The target is carboxymuconolactone decarboxylase from Alphaproteobacteria.

Target sequence: MARLDPLPMEELSPEQKALHAVLGGTRKGRVSGPFAIWLRNPPVADAANKLTLALRESGKVEKRLYELIVLIVTRYWSARYAWSSHEGAAAAAGISPETIEAIRHQRKPDLKKDDERLVYEAVTELLERKPLSQATYDRMLKQFGLDVTIEIFSIAGLYSMVSTVLNGFDVPPRIGGETPF

Starting minibinder: MVDKLLKIFSDNVDNIESLDEEKIAKMLNQLDDDELFELLNRFWRKYGNTEYYKRFVDFINKALGEDDVLEWFTV

Computed backbone of the complex, before any changes:
Amino acid sequence: MARLDPLPMEELSPEQKALHAVLGGTRKGRVSGPFAIWLRNPPVADAANKLTLALRESGKVEKRLYELIVLIVTRYWSARYAWSSHEGAAAAAGISPETIEAIRHQRKPDLKKDDERLVYEAVTELLERKPLSQATYDRMLKQFGLDVTIEIFSIAGLYSMVSTVLNGFDVPPRIGGETPF
Amino acid sequence: MVDKLLKIFSDNVDNIESLDEEKIAKMLNQLDDDELFELLNRFWRKYGNTEYYKRFVDFINKALGEDDVLEWFTV
Repeated sequence: MARLDPLPMEELSPEQKALHAVLGGTRKGRVSGPFAIWLRNPPVADAANKLTLALRESGKVEKRLYELIVLIVTRYWSARYAWSSHEGAAAAAGISPETIEAIRHQRKPDLKKDDERLVYEAVTELLERKPLSQATYDRMLKQFGLDVTIEIFSIAGLYSMVSTVLNGFDVPPRIGGETPF
Repeated sequence: MVDKLLKIFSDNVDNIESLDEEKIAKMLNQLDDDELFELLNRFWRKYGNTEYYKRFVDFINKALGEDDVLEWFTV
């Protein structure tokens, strides 16, 4: 049971109703997970939604790499809701089941693709709470260029924010999902 | 309904694309979001290490007329 129940539609303020109508993008008006929480704070929800859409829908990071970053970050924070929501999507986007299993158990995955391996190294290095090494930074720019590198770092930050909010309110996996860890 | 759909896909796992798309779509449209997520998640758990999972997701997208139904549930 979550620490915070979703607001019923009939209790939403006019500002919250207006925001509810625009949240979700491709989710077709589905407000859940961190957005069900953020809806209680419209300025935060609006900003988070715009950032999410810029990176997820309008961004240049291909979906396979996007989902890999989400798995790494959400497992680092142990955010069960976010992990559970994404593991099937990561598989459908081309992340191997072996990689998903390794990350779920907090083991280093055996990544065969150069871009996946570099993303894993860079994101895990960022999560160590120190500046990225010059060597890894140079490899990121060579592999992805500046624009995509900015997005990769930003996705890692976004899902850290998502994860800490979900964990702060102890949000369980969606009904119908299994506890992943 | 989730159990019924899972059985249909599992019994026909080698030939998912031959399933009656219109019939399956009608059944899928009877599910609420939690039930749909359960179906997707249980198929992932059972077949996620196989080619059948991607073929299953592709069929669901086609039956529902969606580009990517999994995006309904991501954050």

Every structure and every effect on binding described here is computed by a prediction model, not measured.

## Two aromatic side chains

The variant p.Phe37Leu + p.Trp72Phe is disfavored by the calculation. The binder's Phe37 lies against the target's Ser85, Arg174, Gly176 and Gly177, whereas leucine keeps only Arg174. Binder position 72 gives up the target's Arg30 and merely grazes Arg27. Both swaps shrink a side chain, so lost surface contact is a plausible cause.

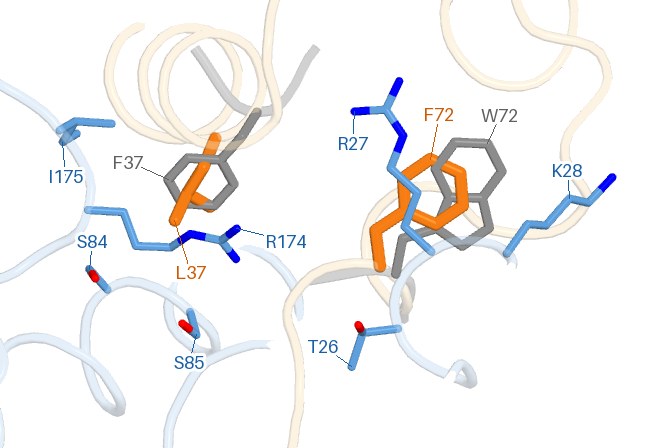
The p.Phe37Leu + p.Trp72Phe swaps near target Arg27, Ser85 and Arg174, with old side chains gray, new ones orange and target residues blue. The close-ups each come from a single predicted structure, whose polar contacts are dashed; the description keeps to bonds found in a majority of the models.

## Shorter residues in helix 3

With p.Glu38Asp + p.Asn41Ser, predicted affinity is essentially unchanged, and the parent sequence stays. Aspartate still reaches the target's Gly176, and serine, like the asparagine before it, only brushes that loop. The binder's Glu66 loses its salt bridge to target Lys28 at no evident net cost.

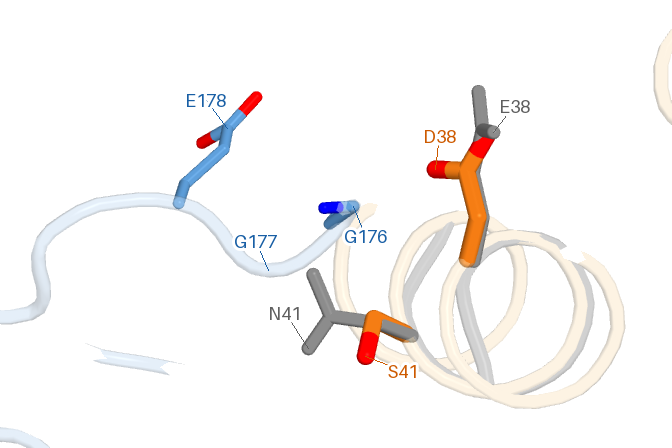
The p.Glu38Asp + p.Asn41Ser swaps beside target Gly176, Gly177 and Glu178.

## Positions 33 and 37

The model finds p.Asp33Asn + p.Phe37Met much less likely to bind. Asparagine still touches the target's Arg30 but lacks the charge for aspartate's salt bridge. Methionine keeps target Ser85 and Arg174 while losing Gly176 and Gly177, whose exposed backbone may suit a flat ring. Either loss could drive the drop.

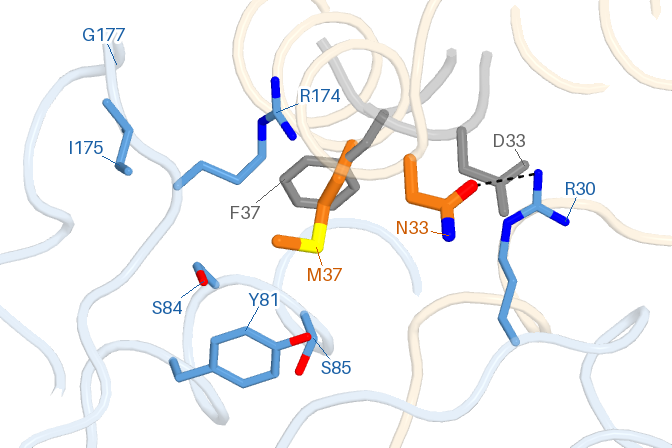
The p.Asp33Asn + p.Phe37Met swaps with target Arg30, Ser85, Arg174 and Gly177.

## A hydroxyl and an acid

Predicted affinity is lower for p.Phe37Tyr + p.Asn41Asp. Tyrosine hydrogen-bonds to the backbone of target Ser84 but leaves Ser85, and the binder's Phe73 loses its backbone hydrogen bond to that same serine. The new Asp41 bonds to the backbone of target Glu178, yet sits near the target's Glu87. Repulsion between the acids may help outweigh the new bonds.

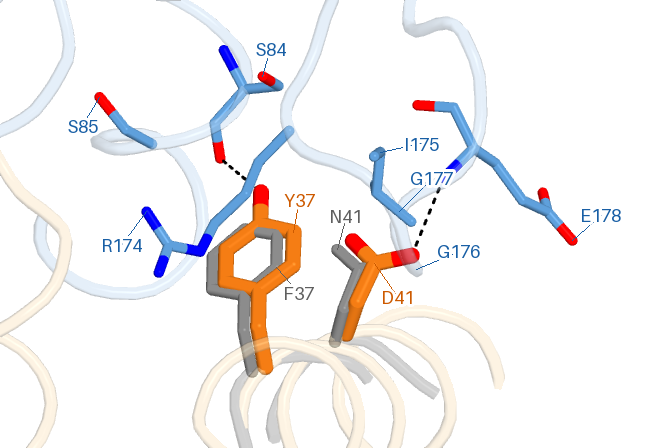
The p.Phe37Tyr + p.Asn41Asp swaps near target Ser84, Ser85 and Glu178.

## A loop and the C-terminus

The calculation is indifferent to p.Asn49Thr + p.Val75Ile, so neither swap is kept. Threonine rests on the target's Pro97 as asparagine does. The binder's terminal valine nestles against target Pro34, Tyr81 and Ala82, and isoleucine extends this to Tyr159 and Val162, adding a backbone hydrogen bond to Arg56. The pocket seems to have room, but the extra contact brings no net gain.

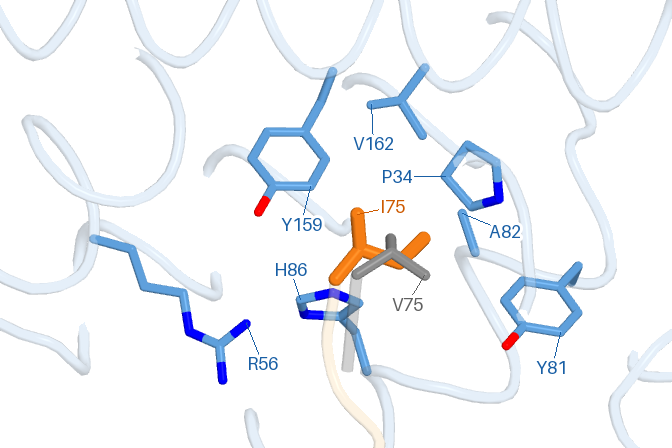
The p.Val75Ile swap among target Pro34, Tyr81, Ala82, Tyr159 and Val162.

## The last two residues

Combining p.Thr74Ile + p.Val75Ile lowers predicted affinity. Ile75 makes the same contacts as in the previous variant, which casts suspicion on binder position 74. Isoleucine there keeps the target's His86 and adds Arg56, but the backbone hydrogen bond to target Arg27 disappears. That bond also vanished harmlessly with p.Glu38Asp + p.Asn41Ser, so a greasy side chain in polar surroundings may be the better explanation.

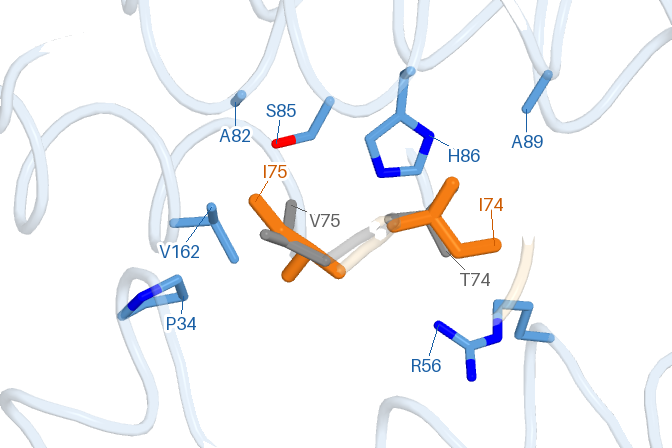
The p.Thr74Ile + p.Val75Ile swaps with target Pro34, Arg56 and His86.

## Positions 48 and 71

The variant p.Gly48Lys + p.Glu71Tyr is favored by the calculation and becomes the parent sequence. In binder helix 5, Glu71 forms salt bridges with target Arg56 and Lys63 but also lies near the acidic Glu67. Tyrosine instead leans on target Thr26, Arg27 and Arg56 and hydrogen-bonds to Arg56 and Glu57. Lys48, in a binder loop, brings a positive charge within light contact of target Glu101. Either swap could contribute.

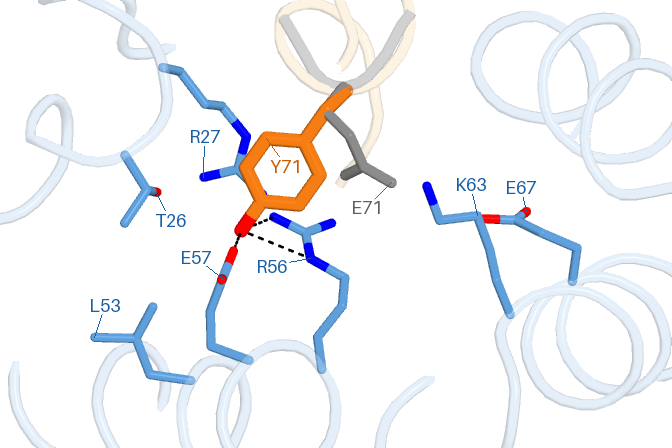
The p.Glu71Tyr swap with target Thr26, Arg27, Arg56, Glu57 and Lys63.

## Positions 54 and 71

Predicted affinity holds steady with p.Lys54Arg + p.Tyr71Glu, leaving the parent sequence in place. Binder position 54 only skims the target's Ala92 with either residue. Glutamate loses the tyrosine's contacts and approaches target Glu57, but recovers the salt bridge to Lys63. This near tie suggests that Tyr71 alone does not explain the preceding gain.

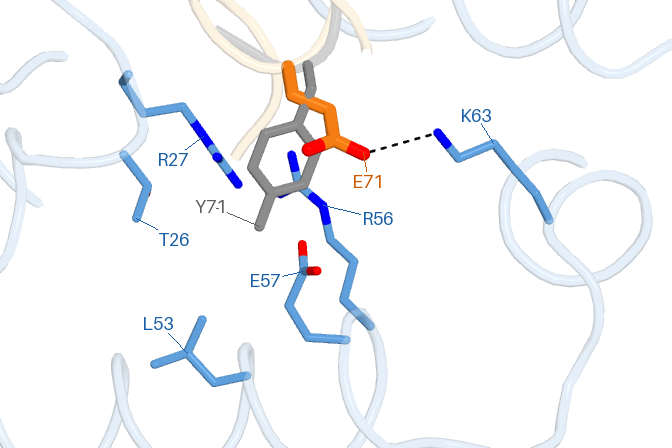
The p.Tyr71Glu swap near target Arg56, Glu57 and Lys63.

## Changing two charges

By the model, p.Asp33His + p.Lys48Glu is less likely to bind. In the parent sequence, Asp33 forms salt bridges with target Arg30 and Arg174, which histidine trades for a hydrogen bond to Arg30. The binder's Asp34 also loses its bridge to Arg174, while Glu48 puts an acid beside target Glu101. Both swaps appear to spoil the charge match.

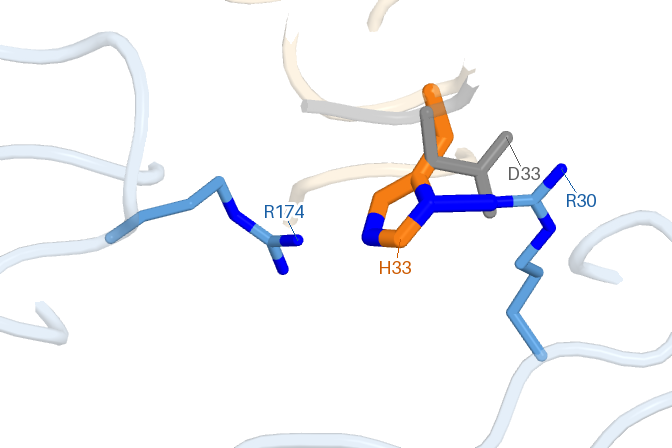
The p.Asp33His swap beside target Arg30 and Arg174.

## Positions 41 and 53

Predicted affinity is higher for p.Asn41Ile + p.Tyr53His, the new parent sequence. Where Asn41 barely reaches the target, isoleucine settles against Glu87. The binder's Arg45 now also lies along that glutamate and hydrogen-bonds to target Ser84. In binder helix 4, histidine covers target Gly88, Ala91 and Ala92 as tyrosine did, without the hydrogen bond to Gly88's backbone. Snugger packing may explain the gain, though this variant cannot divide the credit.

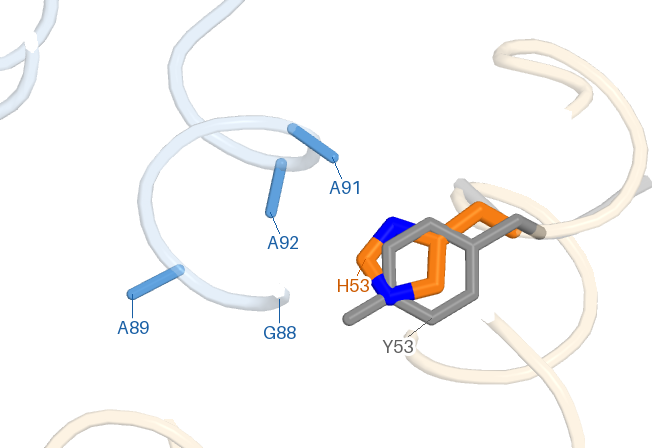
The p.Tyr53His swap over target Gly88, Ala91 and Ala92.

## Positions 48 and 53

The calculation disfavors p.Lys48Gln + p.His53Tyr. In the current parent sequence, Lys48 forms a salt bridge with target Glu101, despite the nearby Arg104; neutral glutamine only grazes Glu101 and Pro97. Tyrosine touches the same target residues as histidine, so its contacts reveal no penalty. The binder's Phe37 and Arg45 both lose target Ser84.

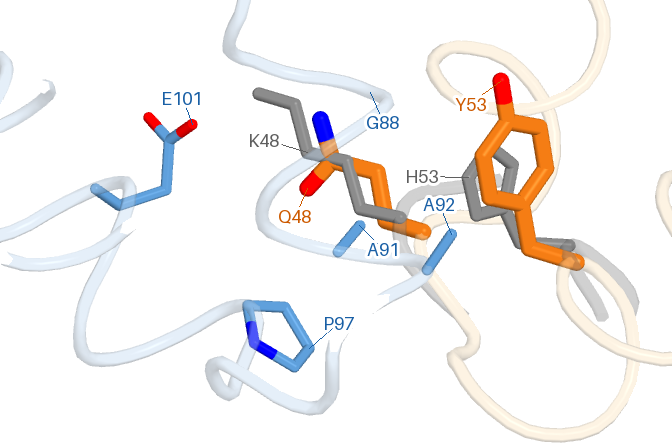
The p.Lys48Gln + p.His53Tyr swaps with target Gly88, Ala91, Ala92, Pro97 and Glu101.

## Along helix 4

For p.Asp58Lys + p.Ile60Val, predicted affinity stays about level, and neither swap is adopted. These binder positions make no lasting contact with the target before or after, which probably explains why even a charge reversal goes unnoticed.

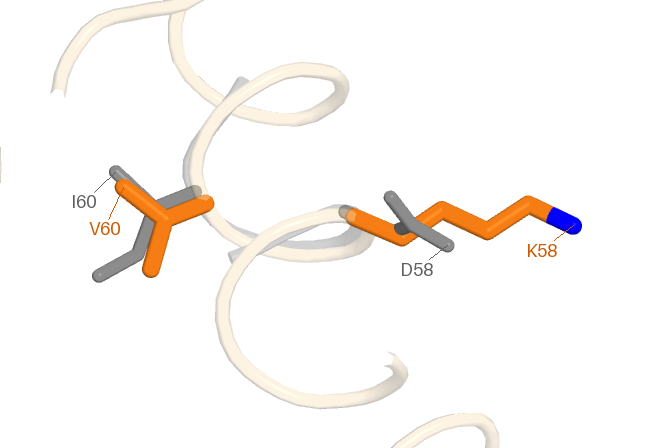
The p.Asp58Lys + p.Ile60Val swaps, with no target residue close enough to draw.

## Helices 2 and 4

The variant p.Ala25Gly + p.Lys54Gln is about as likely to bind as the parent sequence, by the model, and is not kept. Binder position 25 stays clear of the target, and Gln54 gains only a glancing contact with target Ala92.

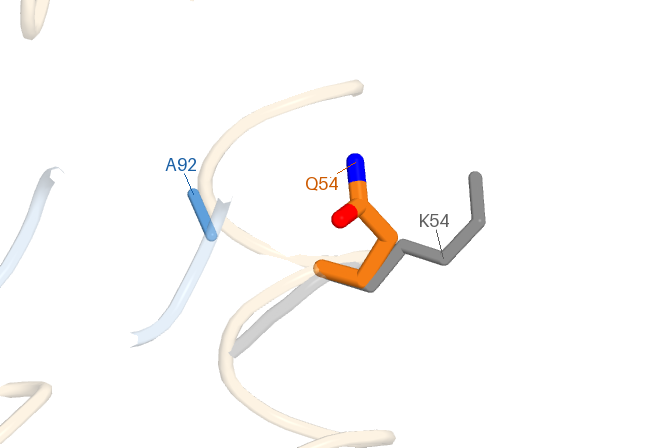
The p.Lys54Gln swap near target Ala92.

## Positions 41 and 48

Predicted affinity falls sharply with p.Ile41Ala + p.Lys48Glu. Alanine loses isoleucine's contact with target Glu87, and the binder's Phe37 and Arg45 again let go of Ser84. Glu48 turns the salt bridge with target Glu101 into a meeting of like charges. Lost packing and repulsion may well add up.

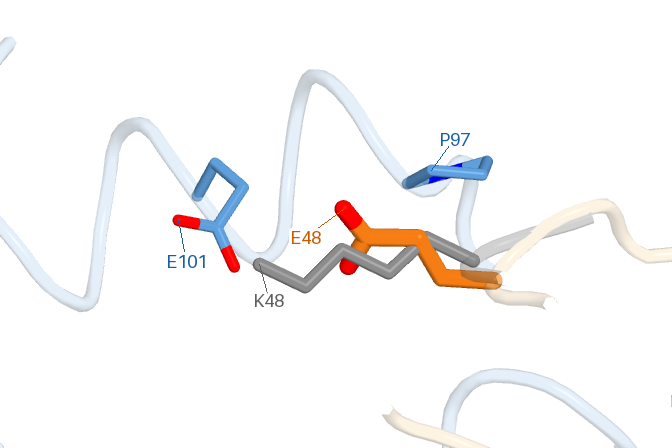
The p.Lys48Glu swap near target Pro97 and Glu101.

## Positions 48 and 60

The pair p.Lys48Gln + p.Ile60Val is neither favored nor disfavored, so the parent sequence stands. Val60 remains away from the target, while glutamine replaces the salt bridge to target Glu101 with a hydrogen bond. A positive charge at binder position 48 thus seems optional. This points to p.His53Tyr as the likelier cause of the earlier drop with p.Lys48Gln, although the contacts do not say why.

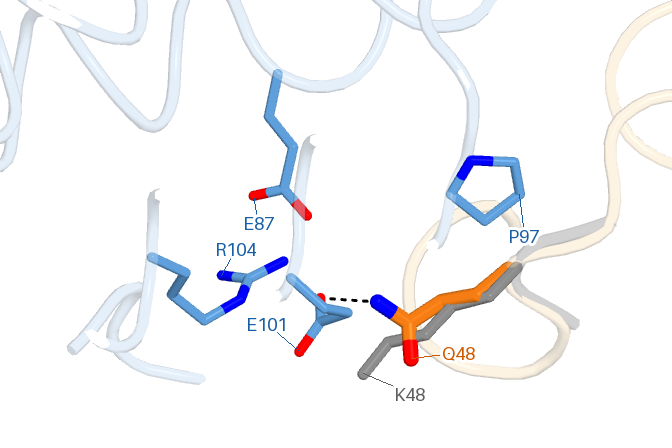
The p.Lys48Gln swap with target Glu87, Pro97, Glu101 and Arg104.

## What this target wants

The best design carries p.Asn41Ile + p.Gly48Lys + p.Tyr53His + p.Glu71Tyr. Its modelled interface is confident, and its predicted affinity is higher than the starting design's.

Final sequence: MVDKLLKIFSDNVDNIESLDEEKIAKMLNQLDDDELFELLIRFWRKYKNTEYHKRFVDFINKALGEDDVLYWFTV

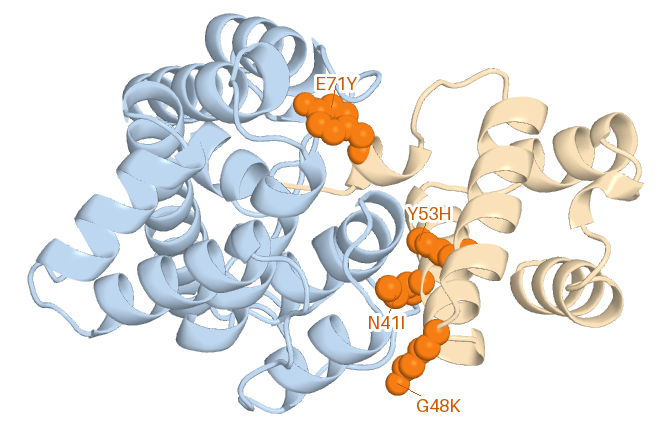
The final complex, with the target pale blue, the binder pale orange and side chains that differ from the start as orange spheres.

The predictions favor binder acids at 33 and 34 facing the target's Arg30 and Arg174, and phenylalanine at 37 against Ser85 and Arg174. They favor isoleucine at 41 against target Glu87, together with histidine at 53 over Gly88, Ala91 and Ala92. Binder position 48 accepts lysine or glutamine opposite target Glu101. The binder's Trp44 and Arg45 also engage target Glu87, but were never varied.

At the binder's tail, the model accepts tyrosine or glutamate at 71, and prefers to keep tryptophan at 72 and threonine at 74. Valine or isoleucine at 75 fills the pocket by target Pro34, Tyr81 and Ala82.

The predictions argue against acids at binder positions 41 and 48, alanine at 41, removing the charge at 33 and replacing Phe37, though each was tested only alongside another swap. Changes away from the interface make little computed difference.